# Editing a nanobody against a SiaC family protein

The target is a SiaC family regulatory phosphoprotein domain-containing protein from Bacteroidota.

Target sequence: MEKVHILPTNKTPEYLLEPKGNIKIKGRAIDESRTGIPEQVMKWIDSYLLNPADSTEVVIALEFLNSFNTIVLTSILKKMTQLIQQRRKLHIKWYYEEDDVDIFDRGEYISTVIDIPIEFIKTENISDC

Starting nanobody, numbered sequentially: QVQLQESGGGLVQPGGSLRLSCAASGFDVDDIPMGWFRQAPGKEREFVAASYSRWDITNYADSVKGRFTISTDNAKNTVYLQMNSLNSGDTAVYYCAAGKNKNVVPSEPEFYAYWGQGTQVTVSS

Here is the predicted structure of the unmutated complex.
């Protein structure tokens, strides 16, 4: 299957989806319209889960994340947890800036809902992640 | 009843090695995130390494990557920090810590609930 790179906008994040098990979601997740992007990402994940890499790393580096897109991101990450049932490794890294309580709290919420550990990594500049 | 006891600190020459141990009682070390932190005189406590052995998670501060290794021995309920290629910047009191939330693997000390008393590591030239 092919690598997918969805370019960011001011309101939608960048997605980097690599079949070798490197996934990145970064930028700004504030658009509440029906862009079709979440559906495209979910389709890619469905195909990936048919023959996934032994280890999958998901990097979340969001400058902004509203409550609508927190639900969308939760759904994406929840589907990824199927890797655990397939006995594959899944590591989720959640980057946050020191004073961004909202980003941290949304990551903690997601970790509770999906019930797997998330690594929380403080960074001085989230756009460099 | 939860207790963490560090040992293995001491005086070492630059370029030398030490292995710190953190013996835990009252809980299983593979059931929650475990961390190593250090504090030099006049400085804030800083993150060194974290592990969550049940989930095969390890994470290191940039200043120690490639030189330090965190590991666990679940049979002894003990966490280790192997420190190689030590330099004077590594001089500090080293603390073992256990996380508050089993689903959060943090690098900040405020997210850890239980702490040992610390062990002194001194790198002198």
């Amino acid at each position: 299957m092919e690598k997918v790179h969805i370019l960011p906008t001011n309101k939608t994040p960048e997605y980097l989806l690599e079949p070798k098990g490197n996934i990145k979601i970064k930028g700004r997740a504030i658009d509440e319209s029906r862009t079709g992007i979440p559906e495209q990402v979910m389709k890619w994940i469905d195909s990936y889960l048919l023959n996934p890499a032994d280890s999958t790393e998901v990097v979340i580096a969001l400058e902004f994340l509203n409550s609508f897109n927190t639900i969308v991101l939760t759904s994406i990450l929840k589907k990824m947890t199927q890797l655990i049932q397939q006995r594959r490794k899944l590591h989720i890294k959640w980057y946050y800036e020191e004073d961004d309580v909202d980003i941290f709290d949304r990551g903690e919420y997601i970790s509770t809902v999906i019930d797997i550990p998330i690594e929380f990594i403080k960074t001085e500049n989230i756009s460099d992640c | 009843q939860v207790q963490l006891q560090e040992s293995g600190g001491g005086l070492v020459q630059p370029g030398g090695s030490l292995r710190l141990s953190c013996a835990a009682s009252g809980f299983d070390v593979d059931d929650i995130p475990m961390g190593w932190f250090r504090q030099a005189p006049g400085k804030e406590r800083e993150f060194v390494a974290a592990s969550y052995s049940r989930w095969d998670i390890t994470n290191y501060a940039d200043s120690v990557k490639g030189r330090f290794t965190i590991s666990t021995d679940n049979a002894k309920n003990t966490v280790y920090l192997q420190m190689n290629s030590l330099n004077s910047g590594d001089t500090a009191v080293y603390y073992c810590a256990a996380g508050k939330n089993k689903n959060v693997v943090p690098s900040e000390p405020e997210f850890y609930a239980y702490w040992g008393q610390g062990t002194q590591v001194t790198v002198s030239s």

All structures and binding effects here are computed estimates that only experiments could confirm.

## N59I

The first mutant, N59I, is predicted to bind more tightly than the starting nanobody. In CDR2, Asn59 only grazes the target's Glu119, whereas Ile59 packs against it. Glutamate has a charged tip but a hydrocarbon stem, which can offer a surface to a nonpolar neighbor. This packing seems to outweigh two losses: the binder's Asp56 gives up a backbone hydrogen bond with the target's His91, and its Ile57 leaves Glu119. The mutant becomes the template, the best design so far and the basis for further edits.

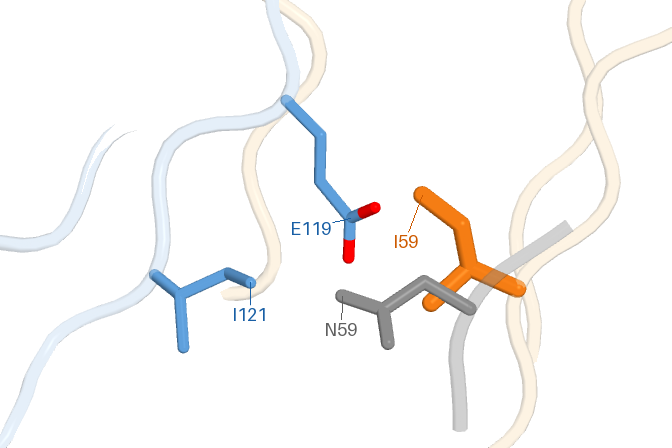
N59I beside the target's Glu119 and Ile121, with the old side chain gray, the new one orange and target residues blue. Only one of the repeated predictions is pictured each time, with dashes for its possible hydrogen bonds; the text counts only contacts that most of the models share.

## V104F and P106S

With V104F and P106S together in CDR3, the modelled interface is better than the template's. The binder's Val104 packs against the target's Glu108 and Phe120, and the larger Phe104 reaches Ser111 as well. Ser106 hydrogen-bonds to the backbone of Phe120, which proline merely brushed.

Nearby binder residues adjust. Glu110 gains a salt bridge with Lys122, Phe111 meets Phe120, and Asn103 trades packing on Ser111 for a backbone hydrogen bond. Asn101 loses its hydrogen bond to the target's Glu108, and Val105 its packing on Ile118. Neither edit can be credited alone, and both enter the template.

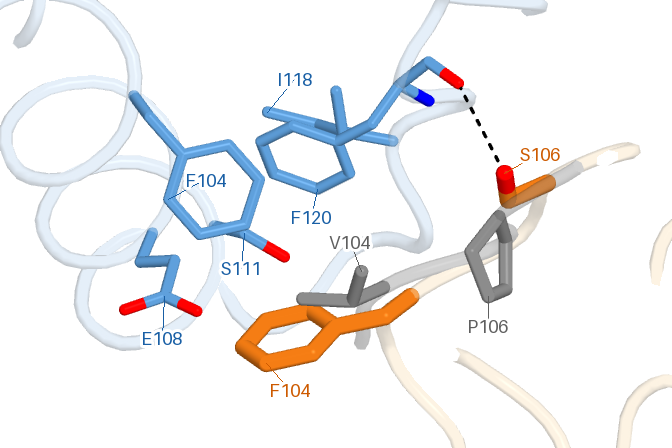
V104F and P106S with the target's Phe104, Glu108, Ser111, Ile118 and Phe120.

## W55K

Adding W55K to the binder is expected to make binding far weaker. In CDR2, Trp55 lies against the target's Ile84, Ile116 and Pro117, a nonpolar patch well suited to a broad ring. Lysine is narrow, flexible and charged, so it probably covers this patch poorly. The mutant cannot be placed reliably on the target, leaving its contacts unknown. The template keeps Trp55.

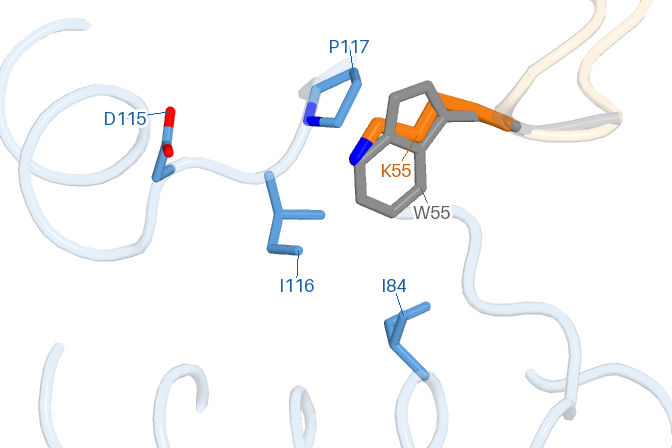
W55K laid onto the template's pose, near the target's Ile84, Asp115, Ile116 and Pro117.

## I57L

The calculations suggest that I57L leaves binding about the same. The binder's Ile57, in CDR2, packs against His91 on a target strand, and leucine does likewise. The two side chains share their size and nonpolar character, so the position of the branch appears to matter little. With nothing gained, Ile57 stays.

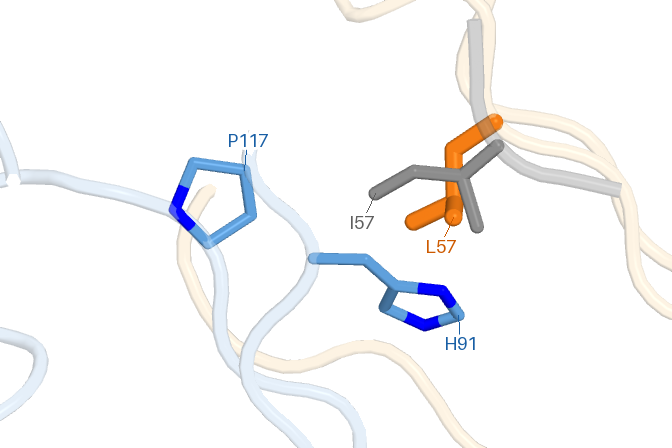
I57L beside the target's His91 and Pro117.

## W55Y

The W55Y edit enhances predicted affinity for the target. Tyrosine keeps the packing on the target's Ile84 and Pro117, although in this model it lacks tryptophan's contact with Ile116. The contacts alone do not explain the gain, but a smaller aromatic ring evidently can serve this patch. Tyr55 joins the template.

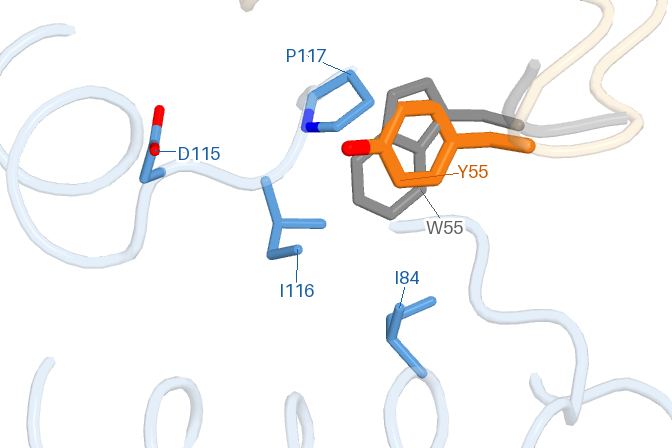
W55Y with the target's Ile84, Asp115, Ile116 and Pro117.

## Y55G

The Y55G mutant's modelled grip on the target is far looser than before. Where Tyr55 rests on the target's Ile84 and Pro117, glycine makes only glancing contact with Leu90 and Pro117. Removing the side chain probably leaves the patch uncovered and may also make the loop more flexible. Tyr55 is retained.

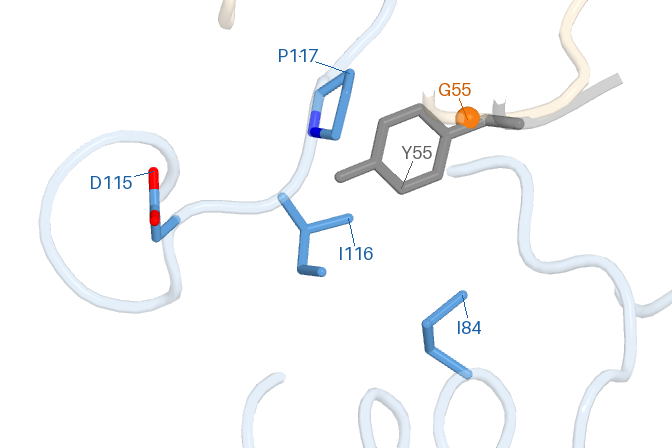
Y55G near the target's Ile84, Asp115, Ile116 and Pro117.

## I57T

The I57T mutant is predicted to bind much more loosely than the template. Threonine branches like isoleucine but is shorter and more polar, and it scarcely reaches the target's His91. Other binder residues lose contacts too: Tyr55 with Ile84, Asp56 with Lys89, and Asn103 its hydrogen bond with Asp115. Packing at position 57 may therefore help seat the wider interface. The edit is dropped.

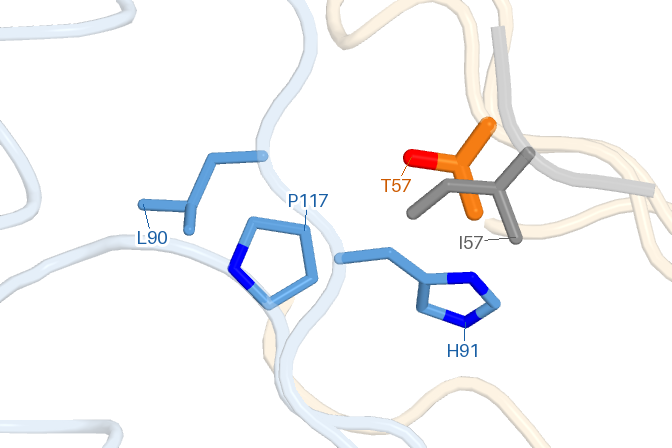
I57T beside the target's Leu90, His91 and Pro117.

## Y52V and F104Y

Combining Y52V in CDR2 with F104Y in CDR3 gives a computed interface about as good as the template's. Val52 packs on the target's Pro117, as tyrosine did. The hydroxyl-bearing Tyr104 adds a hydrogen bond to the target's Glu108 and still packs on that residue and Phe120, but no longer on Ser111. Elsewhere, the binder's Tyr55 gains contact with Ile116, while Asn103 loses its hydrogen bond to Asp115. The edits may each be neutral or may offset one another. Neither is carried forward.

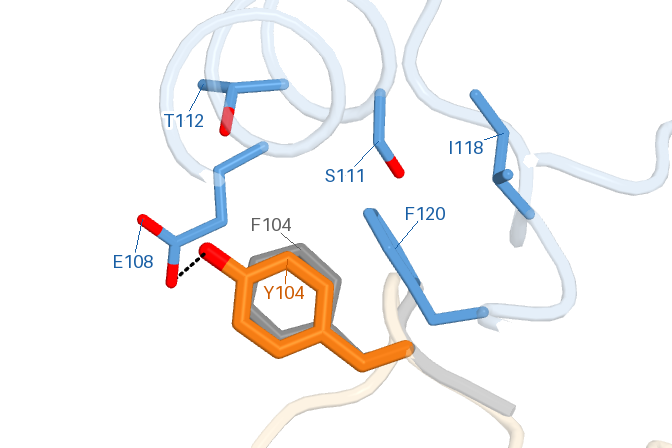
F104Y with the target's Glu108, Ser111, Thr112, Ile118 and Phe120.

## Y55D

Introducing Y55D should make binding far weaker, according to the calculations. The ring that covers the target's Ile84 and Pro117 gives way to a short, negatively charged side chain, and no dependable bound arrangement emerges. Since lysine and glycine also fare badly here, the likely common cause is loss of the broad packing surface. Tyr55 remains.

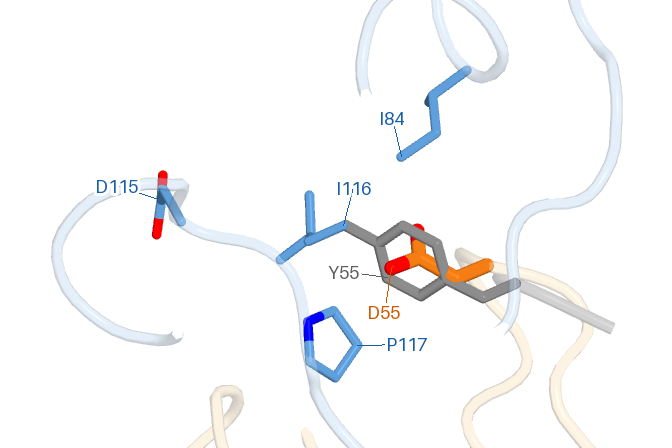
Y55D laid near the target's Ile84, Asp115, Ile116 and Pro117.

## N103I

The model estimates that N103I greatly diminishes binding. In CDR3, Asn103 hydrogen-bonds to and packs against the target's Asp115, makes a backbone hydrogen bond with Ser111, and pairs backbone to backbone with Ile118. Isoleucine keeps the Ile118 pairing and packs on Ser111, but loses the other two hydrogen bonds. The binder's Tyr55 also slips off Ile84, and its Phe104 off Ser111. A branched, nonpolar side chain seems ill suited to this polar site, so the template keeps Asn103.

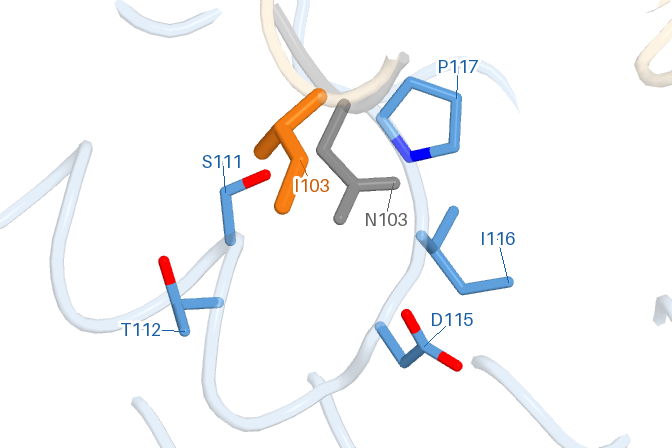
N103I among the target's Ser111, Thr112, Asp115, Ile116 and Pro117.

## Y52R

The Y52R edit raises predicted affinity. Arginine packs on the target's Pro117 just as tyrosine did, and forms no salt bridge with the target. The new contacts lie in CDR3, where the binder's Asn103 now packs against Ile116 and Pro117. The benefit may thus be indirect, with the long arginine side chain helping the neighboring loop settle. Arg52 enters the template.

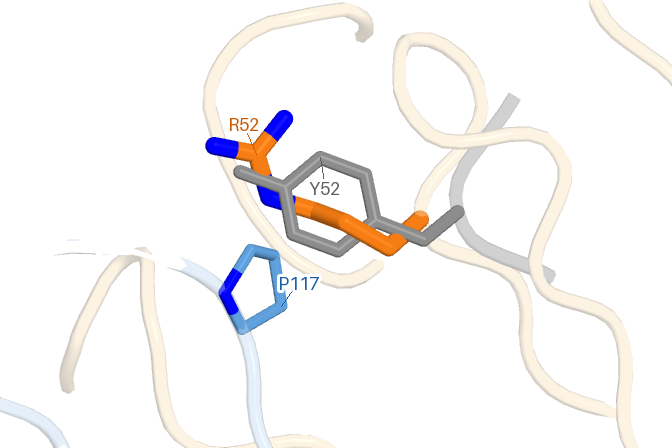
Y52R beside the target's Pro117.

## I57Q

With I57Q, the expected grip on the target is looser than before. Glutamine preserves the packing on the target's His91 and adds a hydrogen bond to the backbone of Leu90. A polar group must shed water to make such a bond, however, and that cost, along with greater flexibility, may exceed the return. Ile57 is kept.

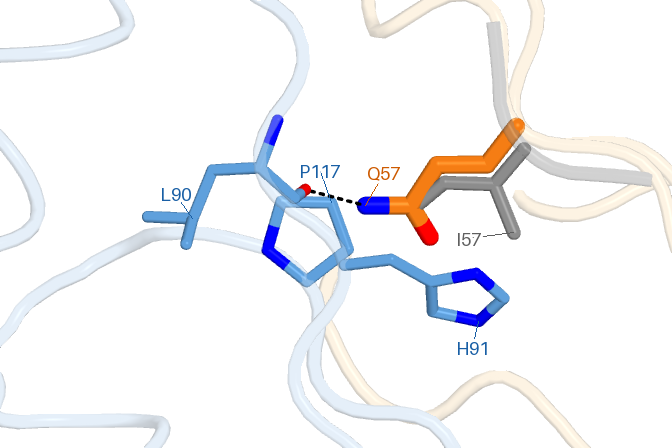
I57Q with the target's Leu90, His91 and Pro117.

## D56Q and I57R

The CDR2 double mutant D56Q and I57R is predicted to bind far more loosely than the template. Asp56 packs against the target's Lys89, but Gln56 hardly meets it. Arg57, like glutamine before it, packs on His91 and hydrogen-bonds to the backbone of Leu90. Removing a negative charge and adding a positive one near a lysine could be unfavorable, though the two effects cannot be separated. Both edits are discarded.

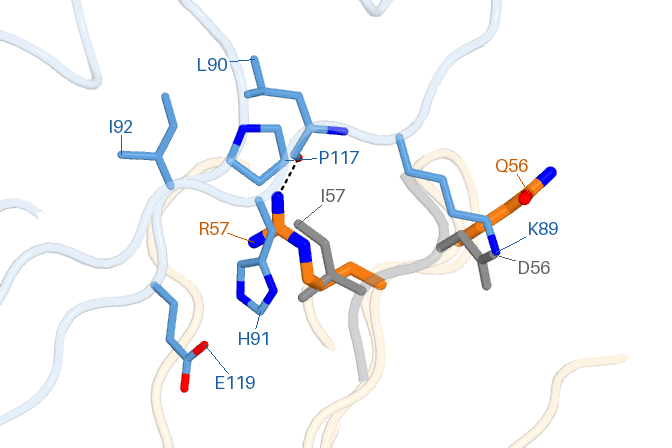
D56Q and I57R with the target's Lys89, Leu90, His91, Ile92, Pro117 and Glu119.

## N103G

N103G yields a much poorer modelled interface than the template's. Glycine preserves the backbone hydrogen bonds with the target's Ser111 and Ile118, but loses asparagine's bond to Asp115 and its packing on Ile116 and Pro117. Taken with N103I, this suggests that the site needs both the shape and the polarity of the side chain. Asn103 stays.

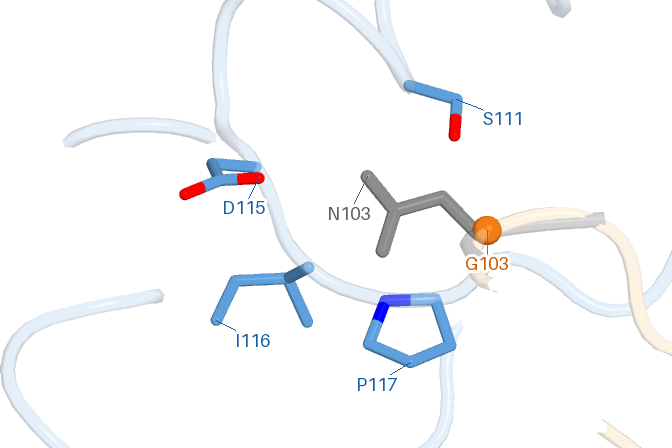
N103G near the target's Ser111, Asp115, Ile116 and Pro117.

## R52N

Making the R52N edit is expected to weaken binding greatly. Asparagine still packs on the target's Pro117, but the binder's Asn103 loses its hydrogen bond to Asp115 and its packing on Ile116 and Pro117. This again suggests that position 52 acts through CDR3. Length alone is an unlikely explanation, since the short valine was tolerated alongside F104Y. The template keeps Arg52.

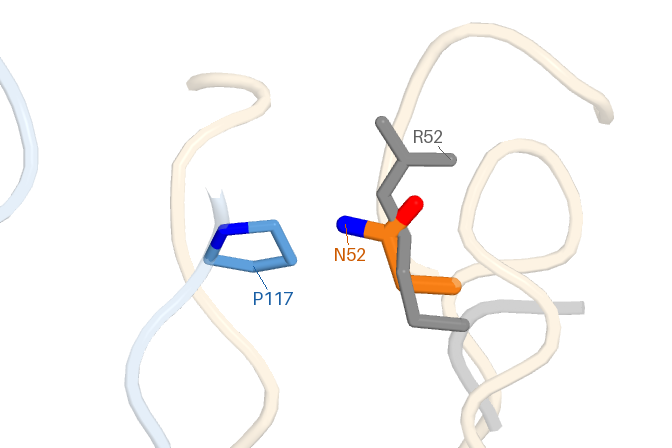
R52N beside the target's Pro117.

## What the target wants from a binder

The best design carries Y52R, W55Y, N59I, V104F and P106S. It is predicted to bind far better than the starting nanobody, with a confidently modelled interface.

Final sequence: QVQLQESGGGLVQPGGSLRLSCAASGFDVDDIPMGWFRQAPGKEREFVAASRSRYDITIYADSVKGRFTISTDNAKNTVYLQMNSLNSGDTAVYYCAAGKNKNFVSSEPEFYAYWGQGTQVTVSS

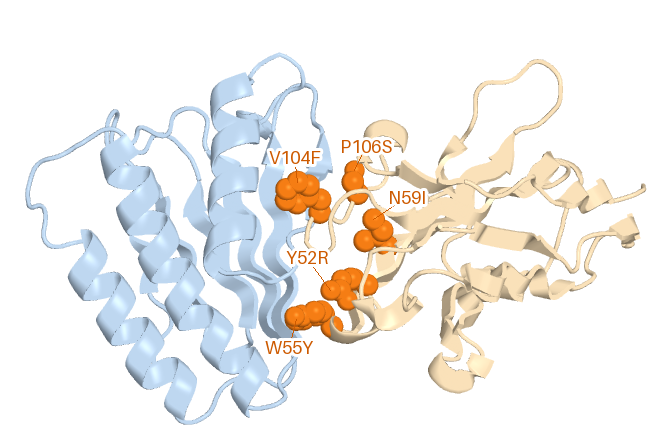
The final complex, with the target pale blue, the binder pale orange and side chains that differ from the start as orange spheres.

In CDR2, the predictions favor an aromatic ring at position 55, preferably tyrosine, over the target's Ile84, Ile116 and Pro117. They favor isoleucine or leucine at 57 against His91, isoleucine at 59 against Glu119, and arginine at 52 against Pro117. The binder's Asp56 rests on Lys89, though its role is not tested alone.

In CDR3, they favor asparagine at 103, bonded to the target's Asp115, while the backbones of positions 103 and 105 pair with Ile118 and Phe120. Phenylalanine at 104, against the target's Glu108, Ser111 and Phe120, is favored in combination with Ser106. Among positions never varied, the binder's Phe111 packs on the target's Phe104 and Phe120, its Lys102 forms a salt bridge with Asp115, and its Glu108 and Glu110 form salt bridges with Lys122.

The predictions disfavor charged residues or glycine at 55, polar residues at 57, isoleucine or glycine at 103, and asparagine at 52. An extra hydrogen bond does not by itself improve predicted binding, and each edit must also be judged by what happens to the contacts around it.